The target is PTS sugar transporter subunit IIB from Lapidilactobacillus.

Target sequence: MLAFICCAGGATSSLFCSHIAQAADPEEIHFDDLKTLLDHYDDLSRRYPILIGYGSEQLVDWRRVNTMFRPYVDHVFVCPQVRYRTPVLRQTLAPVGIPVDDLDMRMFGTMNGELALRTIIHDLHPRSAAAKQTMTPHGLEQ

Starting minibinder: MEEAIEFVKEEYKKIKSEKYKLRFVMFANDMLNLYDNKERKGDPTVPTKEQFKDIISDKVEVYKDL

Predicted starting complex, target first:
Amino acid sequence: MLAFICCAGGATSSLFCSHIAQAADPEEIHFDDLKTLLDHYDDLSRRYPILIGYGSEQLVDWRRVNTMFRPYVDHVFVCPQVRYRTPVLRQTLAPVGIPVDDLDMRMFGTMNGELALRTIIHDLHPRSAAAKQTMTPHGLEQ
Amino acid sequence: MEEAIEFVKEEYKKIKSEKYKLRFVMFANDMLNLYDNKERKGDPTVPTKEQFKDIISDKVEVYKDL
């Protein structure tokens, strides 16, 4: 399963993500930036039950929905700094069945990486193989 | 931008802990980098003034008693 944590890309977001990575069991959870994860997805997804990728909320747009998100991402978690973007991210990802949820401000602000990790794992659910298929013009019969 | 910076400075004063003052500055700098003083038309990645203030105030509410 792959969770995407979208952040502002600043110092606070980097610190928060480092606390999550420190709480993660390195044998069960692989944590990296989203693009690096996807570059090695086939190997990483066989080796780790859970993948956690981070990156800019701006990665979630119509150009990337079918190439970067639909085949790989099971859930999006939004850092508090960019929570004003959540309605748009939800609308963009709704057609491909990817849920989008806000991370708690107190958890983010106190750098509670263990609670953040447990929240992500609790909410993270695998999407069906059908949901991961692209919606290209020549491809999909419902 | 000048109004946004002044708002951040006023909210900063509410925080007591030096640890959480530093974290607030980091958080607020991220928010100021997202915010444009002249709000660019048609850029959905830029928060409105109200969205900016709401997020900053919520962060201070978390920190002010810590």

Every structure and binding outcome here is predicted, not measured.

## Mutant 1

Q: What happens when the binder takes Met31 to Leu and Ile55 to His?

A: Predicted affinity falls sharply. Met31 in helix 2 and Ile55 in helix 3 both rest on target Gln81, and Ile55 also meets Arg83 and Tyr84. The mutant has no reliable pose, and either edit could be responsible.

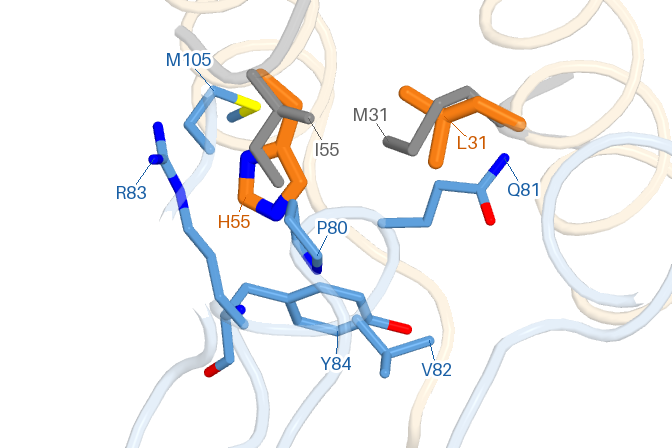
Met31 to Leu and Ile55 to His near target Gln81, Arg83 and Tyr84, with old side chains gray, new ones orange and target residues blue. Dashes in these pictures mark polar contacts in a single prediction; the text counts only contacts that most of the models share.

## Mutant 2

Q: What does Gln51 to Trp do in helix 3?

A: It is expected to hurt. Trp keeps the contact with target Tyr84 and adds Arg83, but hydrogen bonds to target Gly109 and Arg85 disappear elsewhere. The bulky ring may shift the binder.

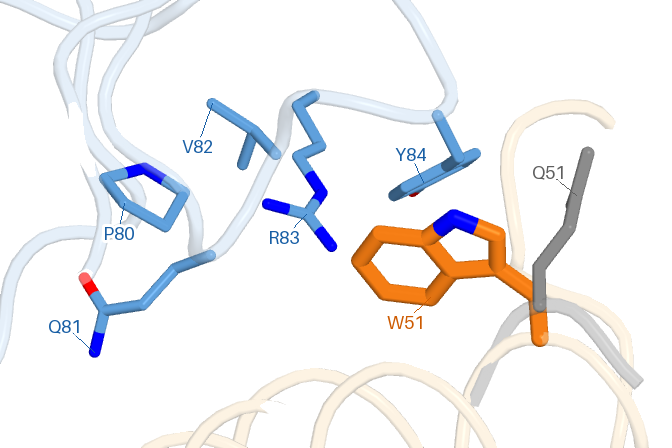
Gln51 to Trp beside target Arg83 and Tyr84.

## Mutant 3

Q: How do Arg23 to Lys and Asp30 to Ser fare in helix 2?

A: Predicted binding is much weaker. Arg23 hydrogen-bonds to the backbone of target Gly109 and Thr110, and Asp30 to target Gln81. The shorter replacements may not reach, but the pose is too uncertain to tell.

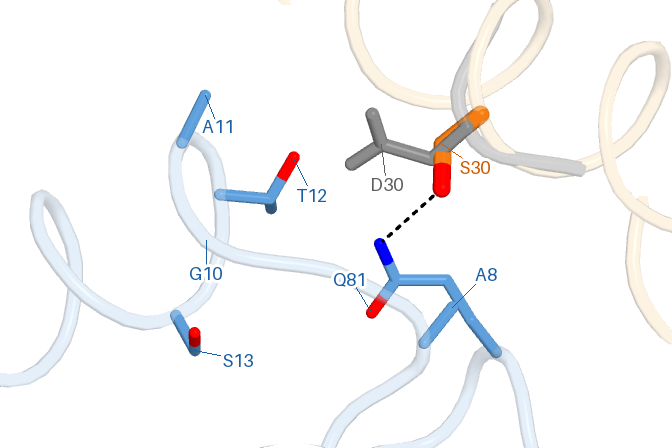
Asp30 to Ser near target Gly10, Thr12 and Gln81.

## Mutant 4

Q: What follows from Lys38 to Arg and Val46 to Lys?

A: Predicted affinity rises, and this becomes the parent sequence. Lys38, in helix 2, has no lasting contact. Arg forms a salt bridge with target Glu57, lies against Gln58 and hydrogen-bonds to Tyr84, despite the like charge of nearby Arg85. Loop position 46 only grazes target Tyr84 either way. Binder Asp30 also trades target Gln81 for Thr12. The pair shares the credit.

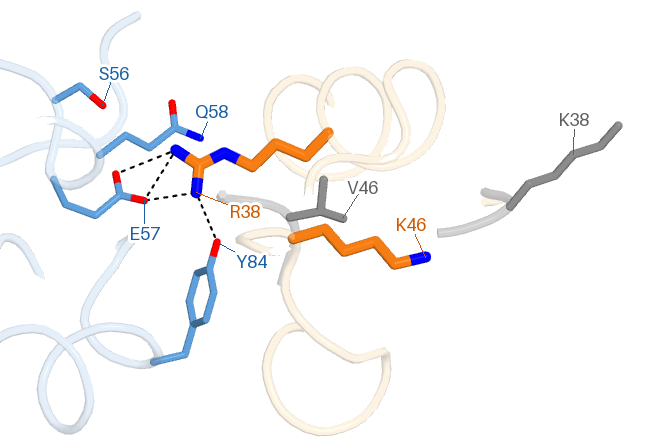
Lys38 to Arg and Val46 to Lys near target Glu57, Gln58 and Tyr84, with the old binder overlaid on the new pose.

## Mutant 5

Q: What about Arg38 to Gln with Asp54 to Ser?

A: Predicted affinity is lower. Gln38 holds none of arginine's contacts, and in helix 3 Ser54 offers target Arg83 a hydrogen bond in place of a salt bridge. Losing either charge pair could matter.

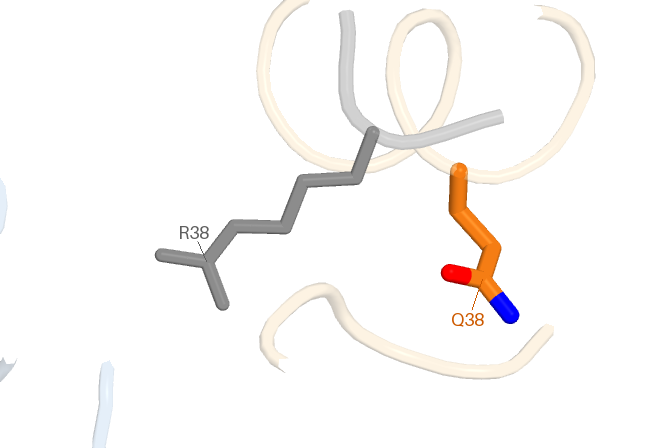
Arg38 to Gln, with the old binder overlaid on the new pose.

## Mutant 6

Q: What comes of Leu34 to Ile and Lys59 to Arg?

A: Predicted binding hardly changes, so the parent sequence stays. In helix 2, Ile34 keeps target Ala8 but loses Tyr84. In helix 3, Arg59 keeps target Met105 and adds Gly109. The effects may be small or may cancel.

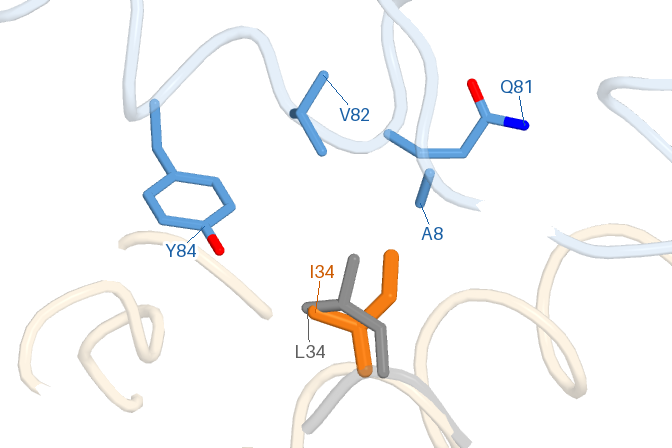
Leu34 to Ile near target Ala8 and Tyr84.

## Mutant 7

Q: How does the binder respond to Phe27 to Lys and Leu66 to Gln?

A: Predicted affinity drops steeply. Phe27, in helix 2, nestles against target Gln81, Met105 and Phe108, while terminal Leu66 only brushes the target. No dependable pose emerges. A charge in that largely nonpolar patch is the likelier cause, though it is not tested alone.

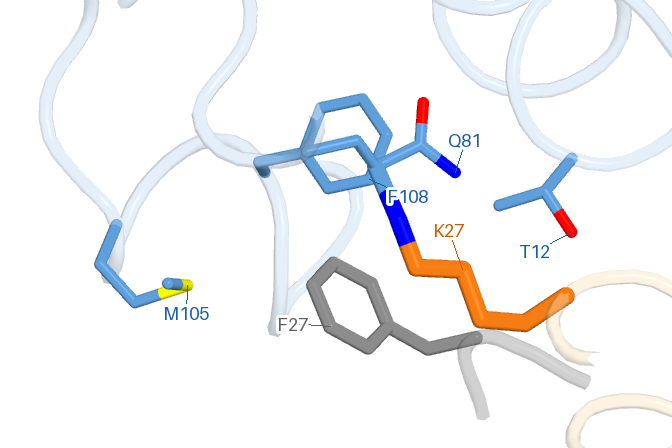
Phe27 to Lys among target Thr12, Gln81, Met105 and Phe108.

## Mutant 8

Q: What is the effect of Asp54 to Asn?

A: Predicted binding is weaker. The salt bridge with target Arg83 dwindles to a faint touch. Asn has nearly the shape of Asp, so the negative charge is probably what counts.

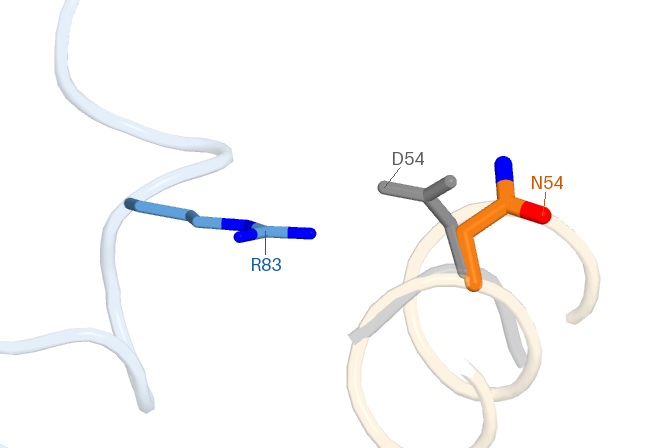
Asp54 to Asn beside target Arg83.

## Mutant 9

Q: What do Arg23 to Tyr and Tyr63 to Leu bring?

A: Predicted affinity holds level, and neither is kept. Tyr23 gives up hydrogen bonds to the target backbone and lies against target Leu15, Thr110 and Met111. Leu63, in helix 3, loses the bond to target Gly109, while binder Lys59 gains one. The new contacts may compensate.

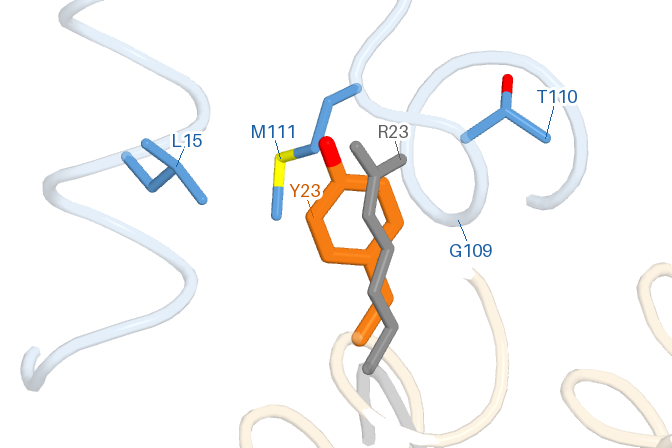
Arg23 to Tyr near target Leu15, Thr110 and Met111.

## Mutant 10

Q: How does Arg23 to Lys do alongside Thr45 to Ile?

A: The pair is expected to hurt. Lys23 loses the bonds to target Gly109 and Thr110, with little packing in exchange. In the loop, Ile45 keeps its backbone bond to target Tyr84 but has no hydroxyl for Gln58. Either loss could contribute.

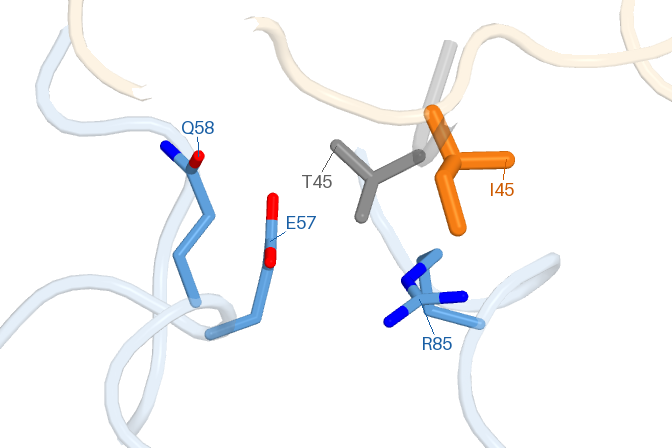
Thr45 to Ile near target Glu57, Gln58 and Arg85.

## Mutant 11

Q: What happens with Lys46 to Asn?

A: Predicted affinity falls. Both residues scarcely reach target Tyr84, so local contacts do not explain it. Farther away, binder Asp30 swaps its bonds to target Ala11 and Thr12 for one to Gln81, hinting at an indirect effect.

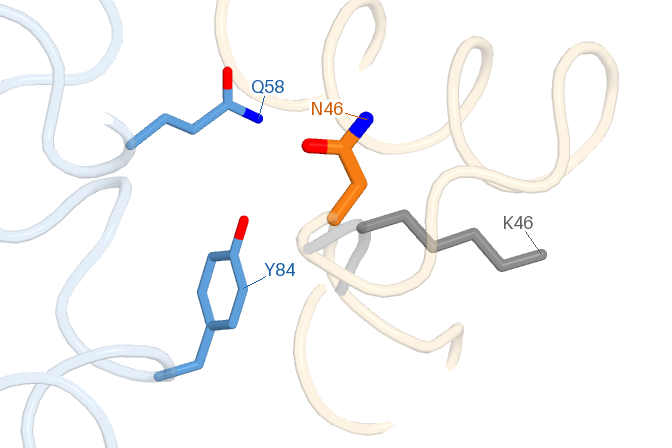
Lys46 to Asn near target Gln58 and Tyr84.

## Mutant 12

Q: What does Lys59 to Phe do?

A: Predicted binding is stronger, making this the new parent sequence. Phe keeps target Met105 and extends to Gly109. Arg reaches both in mutant 6 without a net gain, so the benefit may come from placing an uncharged, hydrophobic group beside the methionine.

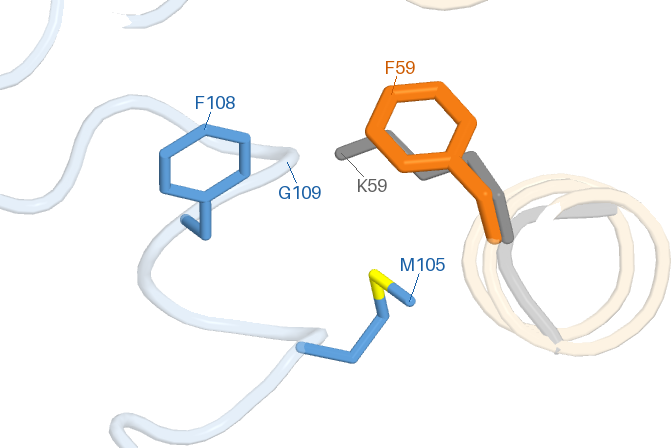
Lys59 to Phe near target Met105, Phe108 and Gly109.

## Mutant 13

Q: How does Gln51 to His fare?

A: Predicted affinity is about the same, and Gln stays. His leans on target Tyr84 as Gln does. Given the Trp result, this site seems to accept a modest ring more readily than a large one.

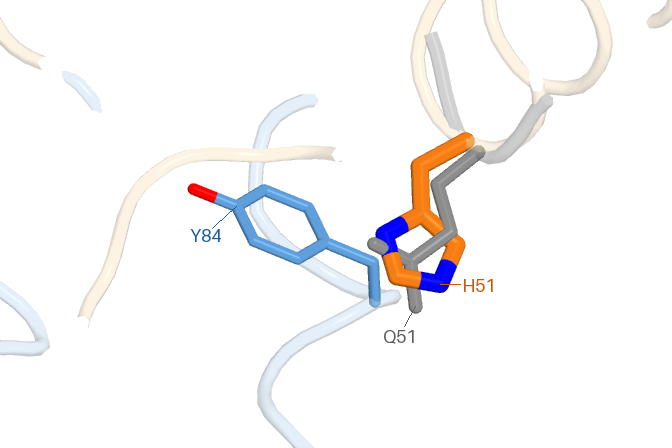
Gln51 to His beside target Tyr84.

## Mutant 14

Q: What follows from Arg38 to Leu and Thr45 to Trp?

A: Predicted affinity is lower. Leu38 cannot pair with target Glu57, and Trp45 keeps target Arg85 but loses the bonds to Gln58 and Tyr84. Binder Asp43 also lets go of target Gln58. Together, the nonpolar residues appear to dismantle a polar network.

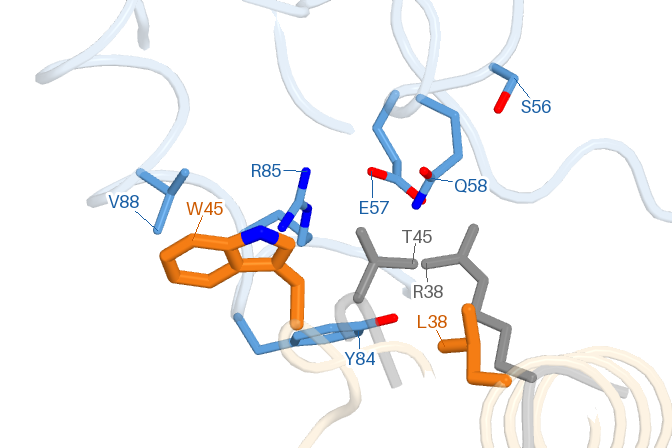
Arg38 to Leu and Thr45 to Trp near target Glu57, Gln58, Tyr84 and Arg85.

## Mutant 15

Q: What about Pro47 to Met with Ile55 to Leu?

A: Predicted binding weakens. Met47, in the loop, still meets target Tyr84, but Leu55 keeps only Arg83, losing Gln81 and Tyr84. Isoleucine's branching may fit better, or the loop may need proline's stiffness.

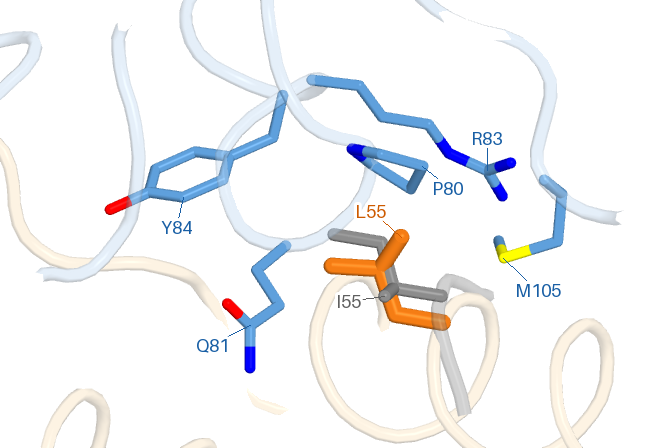
Ile55 to Leu near target Gln81, Arg83 and Tyr84.

## Mutant 16

Q: What is the effect of Arg38 to Lys?

A: It is expected to hurt badly. Lys keeps the charge but makes no lasting contact with target Glu57, Gln58 or Tyr84, and a new bond from binder Arg40 to target Gln58 does not compensate. This isolates position 38, where arginine's reach and multiple hydrogen-bond donors probably matter.

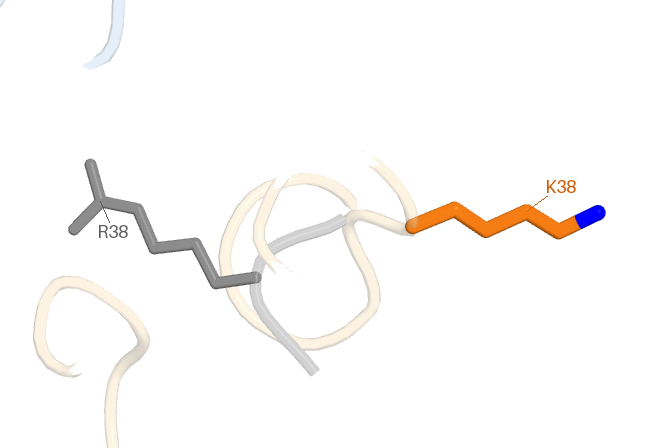
Arg38 to Lys, with the old binder overlaid on the new pose.

## Mutant 17

Q: What comes of Leu34 to Lys and Ile55 to Phe?

A: Predicted affinity falls. Lys34 still touches target Ala8, while Phe55 leaves target Arg83 and Tyr84 for Pro80 and Met105. Binder Met26 and Phe27 lose their backbone bonds to target Thr12. The larger ring may displace helix 2, though Lys34 could also be responsible.

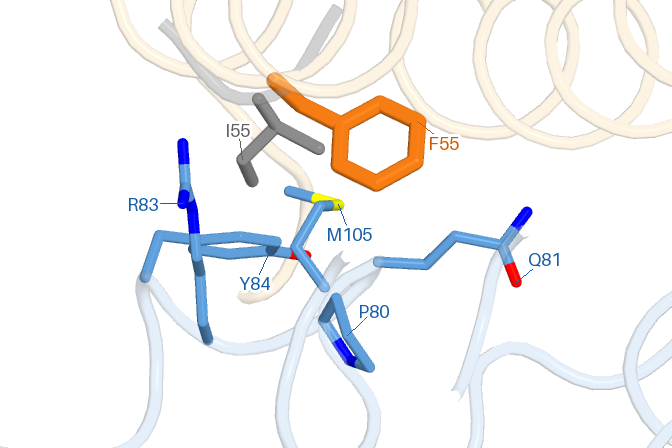
Ile55 to Phe among target Pro80, Gln81, Arg83, Tyr84 and Met105.

## Mutant 18

Q: How do Phe59 to Met and Tyr63 to Leu fare?

A: Predicted affinity is higher, and both enter the parent sequence. Met59 covers target Met105 and Gly109 as Phe does. Leu63 rests on target Gly109 without tyrosine's hydrogen bond, and binder Tyr20 now reaches target Thr110. The slimmer side chains may settle better together, but the contacts do not clearly explain the gain.

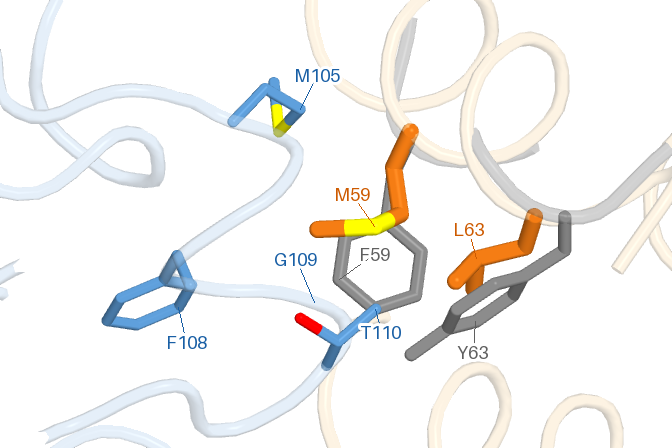
Phe59 to Met and Tyr63 to Leu near target Met105, Gly109 and Thr110.

## Mutant 19

Q: What happens with Asp30 to His and Leu34 to Trp?

A: Predicted binding is far weaker. Asp30 bonds to the backbone of target Ala11 and Thr12 and to the Thr12 side chain, whereas His moves to target Ala8 and Gly9. Trp34 leaves target Ala8 for Val82 and Tyr84. A small carboxylate probably suits the backbone NH groups at the start of this target helix, and either ring may crowd the site.

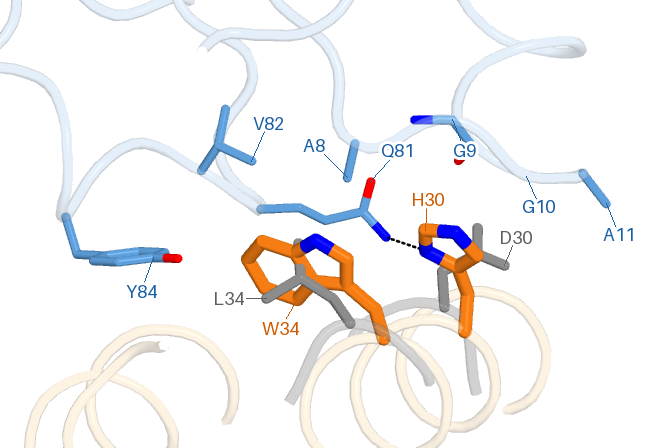
Asp30 to His and Leu34 to Trp near target Ala8, Gly9, Ala11, Val82 and Tyr84.

## What this target wants

The best design is mutant 18, carrying Arg38, Lys46, Met59 and Leu63. Its modelled interface is confident, and its predicted affinity is far higher than the starting binder's.

Final sequence: MEEAIEFVKEEYKKIKSEKYKLRFVMFANDMLNLYDNRERKGDPTKPTKEQFKDIISDMVEVLKDL

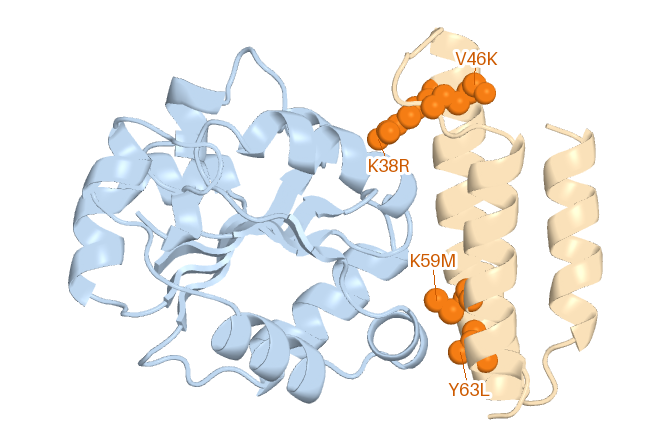
The final complex, with the target pale blue, the binder pale orange and side chains that differ from the start as orange spheres.

The predictions favor a nonpolar center, with binder Phe27 against target Met105 and Phe108, Ile55 against target Gln81, Arg83 and Tyr84, and hydrophobic residues at binder positions 59 and 63 over target Gly109. Around it they favor specific polar partners: binder Asp30 for target Ala11 and Thr12, Arg38 for target Glu57, Thr45 for target Gln58, and Asp54 and Asp58 for target Arg83. Binder Lys46 is preferred to Asn despite minimal contact.

Single edits argue against Lys at binder position 38, losing the charge at 54 and Trp at 51. Paired edits, less conclusively, argue against Lys at 23 or 27, replacing Asp30, Thr45 or Ile55, and a bulky ring at 34.